The surface this nanobody covers on PCu(A)C, a copper chaperone from Chromatiaceae, is a patch of strands and loops where methionines, histidines and prolines mix with a few charged side chains. All structures here are computed, and each outcome is a predicted change in binding that nobody has measured.

Target sequence: MVSSDAAAADAATELDIATPYARAVPAGTPHSAAFMSITNQGTADRALVAATSPVAEAVELHTHQRDAGIMRMRQVERIELPAGTTVALAPGGLHLMLIGLSGALEADTTLPLTLTLDDGSQLELSVPVAAPVTGGSSPSAQ

Starting nanobody: EVQLVESGGGLVQAGGSLRLSCVASGITQVLDFMAWYRQPPGNERDWVATILGDRKYYADSVKGRFTVSRDNAKNTLYLQMNSLEPEDTATYYCWDTDRDIWGQGTLVTVSS

Folding the sequences together gives this model.
Amino acid sequence: MVSSDAAAADAATELDIATPYARAVPAGTPHSAAFMSITNQGTADRALVAATSPVAEAVELHTHQRDAGIMRMRQVERIELPAGTTVALAPGGLHLMLIGLSGALEADTTLPLTLTLDDGSQLELSVPVAAPVTGGSSPSAQ
Amino acid sequence: EVQLVESGGGLVQAGGSLRLSCVASGITQVLDFMAWYRQPPGNERDWVATILGDRKYYADSVKGRFTVSRDNAKNTLYLQMNSLEPEDTATYYCWDTDRDIWGQGTLVTVSS
Repeated sequence: MVSSDAAAADAATELDIATPYARAVPAGTPHSAAFMSITNQGTADRALVAATSPVAEAVELHTHQRDAGIMRMRQVERIELPAGTTVALAPGGLHLMLIGLSGALEADTTLPLTLTLDDGSQLELSVPVAAPVTGGSSPSAQ
Repeated sequence: EVQLVESGGGLVQAGGSLRLSCVASGITQVLDFMAWYRQPPGNERDWVATILGDRKYYADSVKGRFTVSRDNAKNTLYLQMNSLEPEDTATYYCWDTDRDIWGQGTLVTVSS
């Protein structure tokens, strides 16, 4: 039986994105980060190779790698998404860097984010901007 | 648990200099995405400077006067503040942007 699996063949259709969020930042702050868990529900290994957002001049893929005994943040060209696994983009690990923000990222808003996978398919997200600590549950500066 | 502790604040006359320190404890990772903010009395927090890997960024109001740096062997972020002005009066905070961890702040008062 021959079937068209165009949707099933696209890497983007095989990914499950859980708990996406972006770090809220006040106006004038040019940088922030976005985090998520990515599950590759398919049978083929995939990779995240690019990201963009209309609210940033660039979105960079970053990891922390050990360099001479010190963990350093480094830009990478891709984030591997092995078949059947969940890859966390989380503080202190892999993450997306938002560079050149056009304005504040305010809590309770959303951030449009487009991910490009290694097969050229794209996944569009509306990423919640993390609410500030209401009533001060974290020691924020204000 | 990771903690950030700022120090080096105090009273200084206009035109003077101060160096702030932010010591990270708890883990040996990483001062590669760190920022300085300041909160003037009665106002919102303002971004001051960011270290992002080997890149450094400054708010226009402090460019040329402030320098951010780090010493990863000491887990310390620095803010060198020169040519201080009364409008630089604020509580200064370091922020681990990646982990969303703030220090407790150090007060800088610039008198004319």

Residues are numbered sequentially along each chain, with no antibody numbering scheme. Every substitution is in the binder, and each trial is built on and compared with the best design so far.

Trial 1 changes leucine 52 to valine and glycine 53 to tryptophan in CDR2. Leu52 rests against the target's His31, Met73 and Met97, while Gly53 grazes its Arg72 and Met73. The variant ranks far worse. The model cannot place it reliably, so crowding by tryptophan and lost packing from valine are only guesses.

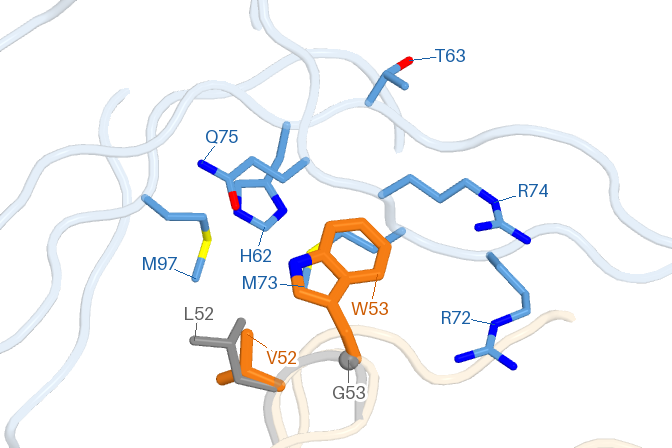
Leucine 52 to valine and glycine 53 to tryptophan, overlaid on the earlier pose near Arg72, Met73 and Met97, with old side chains gray, new ones orange and target residues blue. The close-ups each come from a single predicted structure, whose polar contacts are dashed; the discussion ignores those that don't recur across predictions.

Trial 2 pairs phenylalanine 33 to tryptophan in CDR1 with aspartate 98 to serine in CDR3. Phe33 lies against the target's His31, Ser32, Met73 and Met97. Asp98 touches target Pro91 and hydrogen-bonds to Arg23 and the Gly92 backbone. Predicted binding is weaker. Tryptophan keeps the old partners and adds target Ala33, but serine retains only a backbone bond to Gly92. Either change could be responsible.

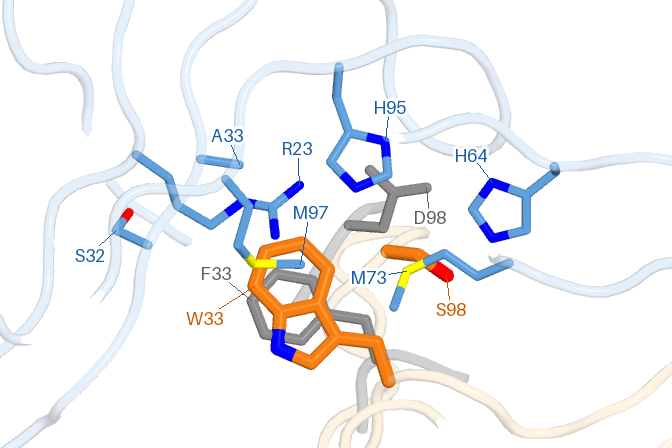
Phenylalanine 33 to tryptophan and aspartate 98 to serine, with the target's Arg23, Ala33, Met73 and Met97.

Trial 3 takes threonine 50 to glycine, removing a CDR2 side chain that leans on the target's His31. The ranking is about the same. Glycine makes no lasting contact, and binder Gln29 loses its bond to target Gly92, so neither interaction seems essential.

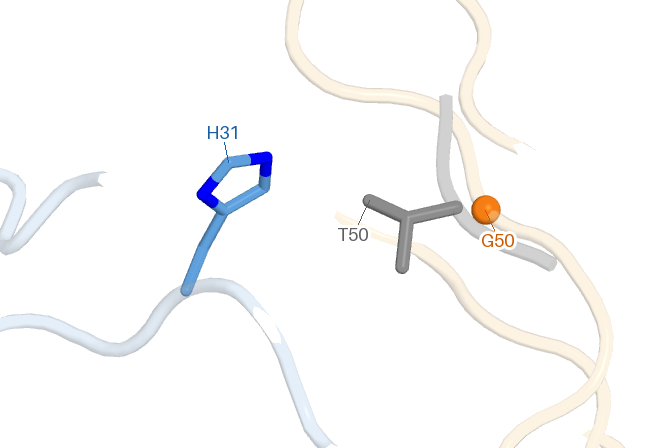
Threonine 50 to glycine beside the target's His31.

Trial 4 changes phenylalanine 33 to alanine, removing the ring that meets the target's His31, Ser32, Met73 and Met97. The calculation disfavors it. Alanine reaches only Met73, and binder Asp54 loses its salt bridge to target Arg72. Flexible methionines mold well around aromatic rings, and a methyl group probably leaves this space underfilled.

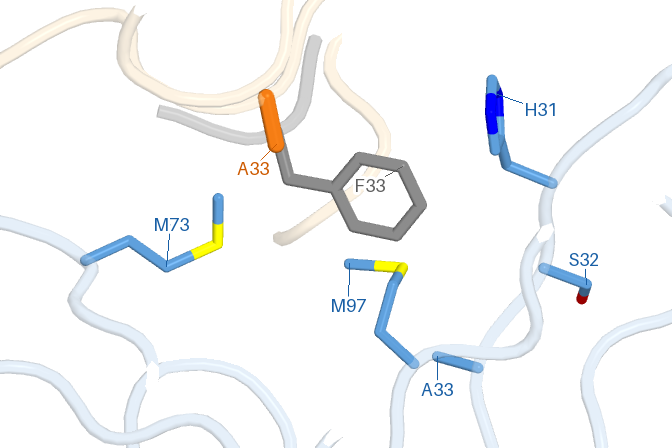
Phenylalanine 33 to alanine among the target's His31, Met73 and Met97.

Trial 5 combines valine 30 to threonine in CDR1 with aspartate 54 to asparagine in CDR2. Valine touches the target's Met71 and Arg72, and aspartate pairs with that arginine's charge. Predicted binding hardly moves. Threonine forms a backbone-to-backbone bond with Met71, while asparagine has no regular partner. The salt bridge looks dispensable, unless the two changes offset each other.

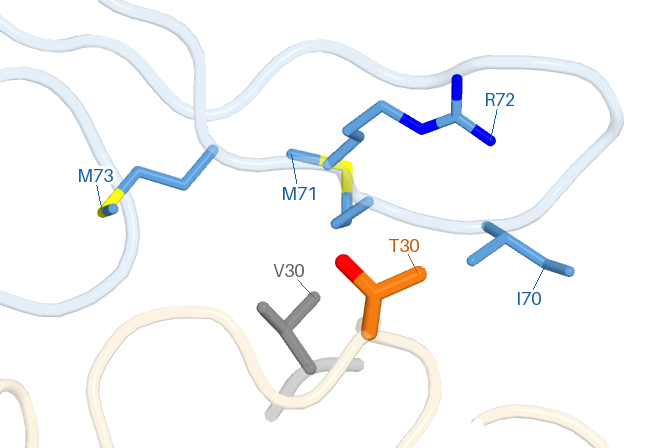
Valine 30 to threonine near the target's Met71 and Arg72, with the old binder overlaid on the new pose.

Trial 6 changes arginine 55 to glutamine and aspartate 98 to valine. Arg55, in CDR2, forms a salt bridge with the target's Glu60, and Asp98 contacts its Arg23, Pro91 and Gly92. By the model, this variant is far less likely to bind. No dependable pose emerges. Neutral glutamine cannot make a salt bridge, but valine may contribute too.

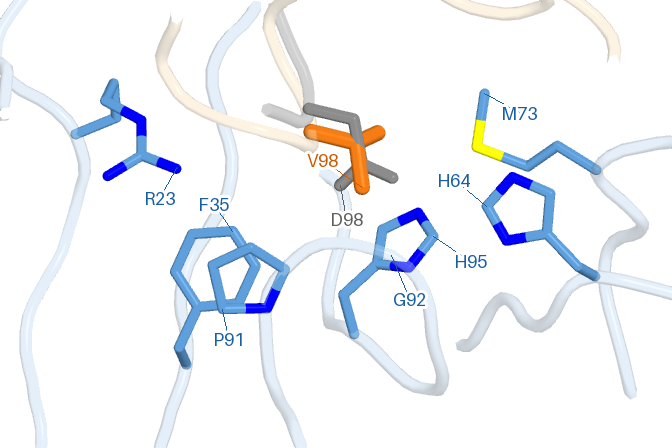
Aspartate 98 to valine, with the target's Arg23, Phe35, Pro91 and Gly92.

Trial 7 makes the substitutions glutamine 29 to isoleucine and arginine 55 to isoleucine. Gln29, in CDR1, sits against the target's His64, Met71 and Gly92, bonding to the last, while Arg55 pairs with Glu60. Predicted binding is much weaker, again with no trustworthy pose. Losing Arg55 is what this trial shares with the previous one, which casts suspicion on it.

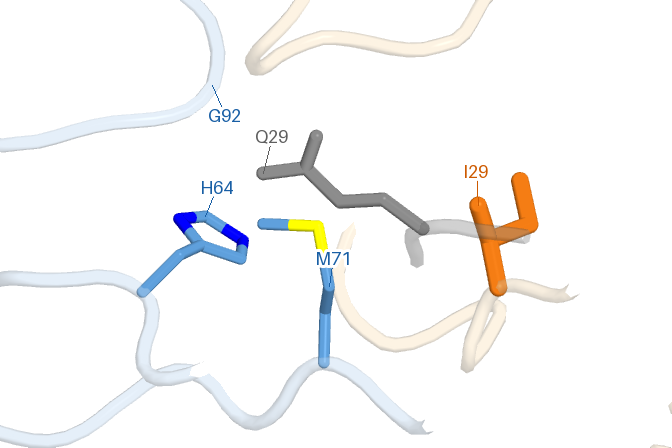
Glutamine 29 to isoleucine near the target's His64, Met71 and Gly92.

Trial 8 changes threonine 28 to glutamine in CDR1 and lysine 56 to leucine in CDR2. Neither old residue has a consistent contact with the target. The variant ranks better, and both substitutions are carried forward. Glutamine just brushes target Ile70 and Met71, leucine finds no steady partner, and the binder's Asp54 loses its salt bridge. These contacts do not explain the gain.

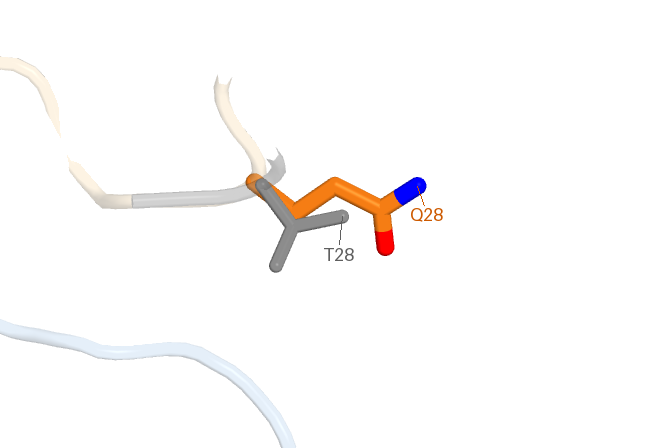
Threonine 28 to glutamine, with no target residue close enough to draw.

Trial 9 tests glutamine 29 to arginine with aspartate 100 to tyrosine. Gln29 now bonds to the target's His64 and touches Met71. Asp100, in CDR3, forms a salt bridge with target Arg23, touches Pro132 and bonds to the Val133 backbone. The pair is disfavored by the calculation. Arginine preserves glutamine's contacts. Tyrosine still lies against Arg23 and Pro132 and bonds to the target's Ala24 backbone, but loses the salt bridge and the Val133 bond, which may be the larger cost.

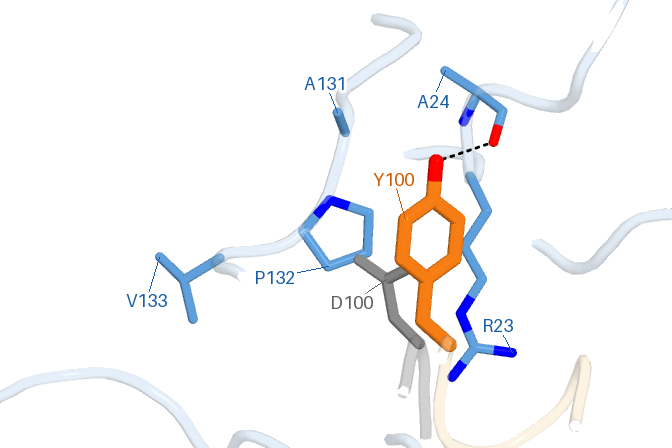
Aspartate 100 to tyrosine, with the target's Arg23, Ala24, Pro132 and Val133.

Trial 10 changes only aspartate 98 to leucine, replacing the residue that touches the target's Pro91 and bonds to Arg23 and Gly92. Predicted binding is stronger, and this becomes the best design so far. Leucine keeps the backbone bond to Arg23 and settles against target Phe35 and His95, while binder Trp95 and Trp102 gain contact with target Pro26. A nonpolar side chain of this reach probably suits those rings better than a charge that is costly to bury.

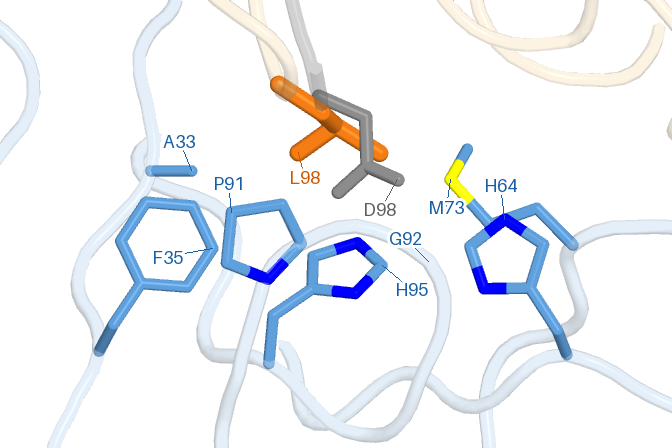
Aspartate 98 to leucine, with the target's Phe35, Pro91, Gly92 and His95.

Trial 11 joins glutamine 29 to isoleucine with threonine 97 to leucine. Gln29 contacts the target's His64, Met71 and Gly92, and Thr97, in CDR3, bonds through its backbone to Arg23. The ranking is essentially unchanged, and neither is kept. Isoleucine only skims Met71, while leucine holds the backbone bond and adds packing on target Arg23 and Ser32. That isoleucine is tolerated here points further toward Arg55 in trial 7.

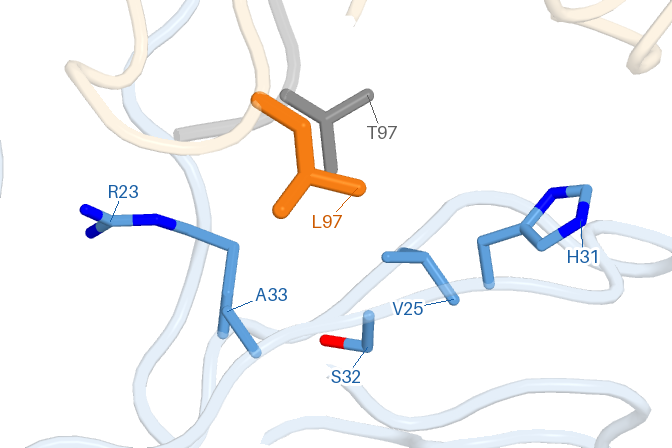
Threonine 97 to leucine near the target's Arg23 and Ser32.

Trial 12 repeats threonine 97 to leucine, this time with arginine 55 to histidine. The old residues link to the target's Arg23 and Glu60, respectively. The model rates this variant less likely to bind. Leucine behaves as before, but histidine, shorter and mostly uncharged, has no stable contact. Losing the Glu60 pairing is the likeliest cause, although binder Asp32 also loses a salt bridge to target Arg72.

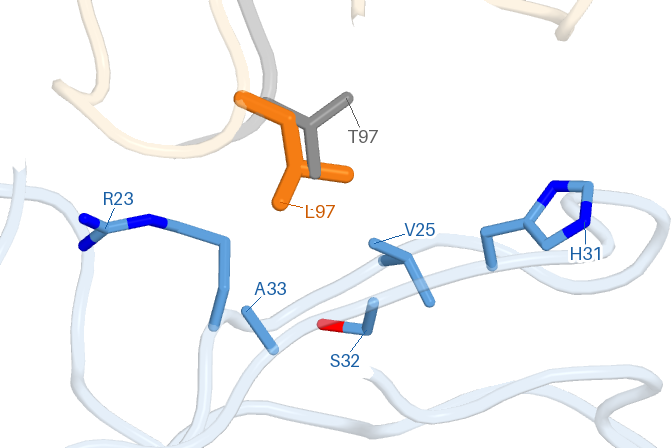
Threonine 97 to leucine, with the target's Arg23, Val25 and Ser32.

Trial 13 changes glycine 53 to leucine and tryptophan 95 to asparagine. Gly53 hardly reaches the target's Met73, whereas Trp95, in CDR3, covers its Arg23, Val25 and Pro26. The calculation favors the pair, and both are kept. Leucine packs against Met73, and asparagine makes no persistent contact. Binder Asp32 loses its salt bridge to target Arg72, but binder Arg70 is also no longer near that like charge. Better methionine packing is a plausible gain, though neither substitution is tested alone.

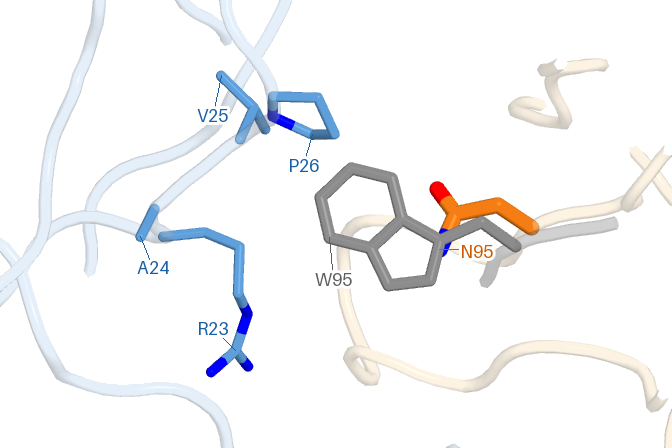
Tryptophan 95 to asparagine beside the target's Arg23, Val25 and Pro26.

Trial 14 takes leucine 53 to glycine and leucine 98 to valine. The first leucine rests on the target's Met73, the second on its Phe35 and His95. The variant ranks worse. Glycine scarcely meets Met73, and valine keeps Phe35 and the Arg23 bond but trades His95 for Pro91. Both side chains shrink, so reduced packing at either site could account for the result.

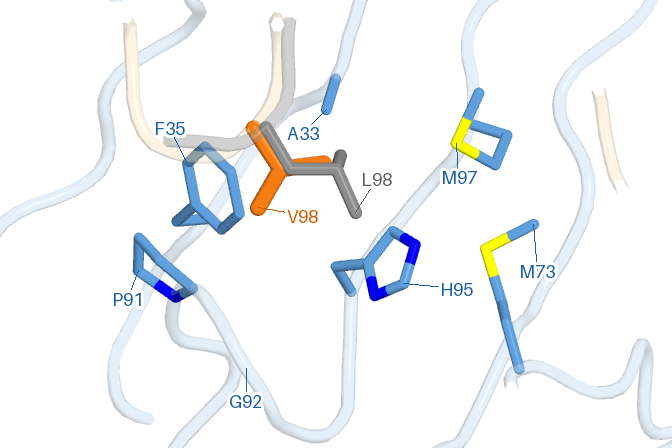
Leucine 98 to valine, with the target's Phe35, Pro91 and His95.

Trial 15 changes leucine 98 to phenylalanine and arginine 99 to glutamine in CDR3. Leu98 packs with the target's Phe35 and His95, and Arg99 lightly touches its Arg23, Pro91 and Gly92. Predicted binding is far weaker. Phenylalanine keeps leucine's partners and spreads onto target His64, Met73, Pro91 and Gly92, while glutamine only brushes Arg23. The extra contacts may reflect crowding, though the loss of Arg99 could also matter.

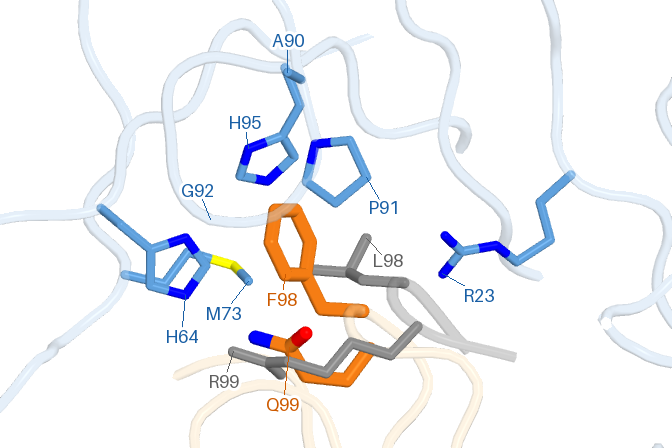
Leucine 98 to phenylalanine and arginine 99 to glutamine, with the target's Arg23, His64, Met73, Pro91 and His95.

The best design overall comes from trial 13. It carries threonine 28 to glutamine, glycine 53 to leucine, lysine 56 to leucine, tryptophan 95 to asparagine and aspartate 98 to leucine. It ranks far better than the start, and its interface is predicted with confidence.

Final nanobody: EVQLVESGGGLVQAGGSLRLSCVASGIQQVLDFMAWYRQPPGNERDWVATILLDRLYYADSVKGRFTVSRDNAKNTLYLQMNSLEPEDTATYYCNDTLRDIWGQGTLVTVSS

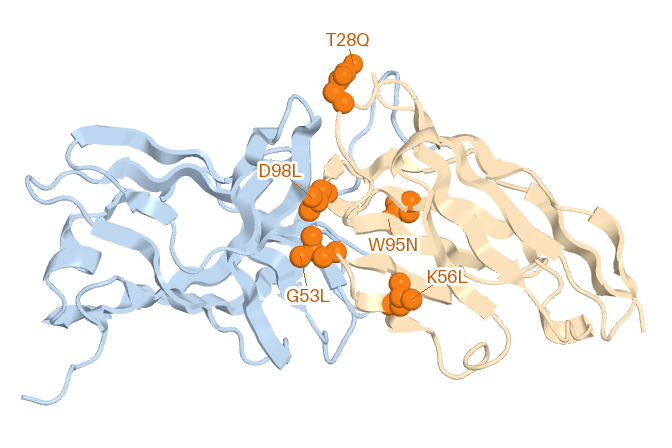
The final complex, with the target pale blue, the binder pale orange and side chains that differ from the start as orange spheres.

For this target, the predictions favor nonpolar packing of the right size, flanked by polar anchors. The clearest cases are the binder's Phe33 against target His31, Met73 and Met97, and its Leu98 against Phe35 and His95. Evidence from paired substitutions also supports leucines at binder positions 52 and 53 by the methionines, arginine at 55 facing Glu60, and aspartate at 100 near Arg23 and Val133.

Backbone bonds from binder positions 28, 30, 97 and 98 to target Met71 and Arg23 hold the modelled loops in place, and the framework's Tyr37, Trp47 and Trp102 cover the target loop from Pro26 to Pro30. Binder positions 29, 30, 50, 54 and 97 appear more forgiving, and the best design does without salt bridges to target Arg72.

The predictions argue against cutting Phe33 down to alanine or replacing Arg55. With less certainty, they also disfavor tryptophan at 33 or 53, tyrosine at 100, and serine, valine or phenylalanine at 98.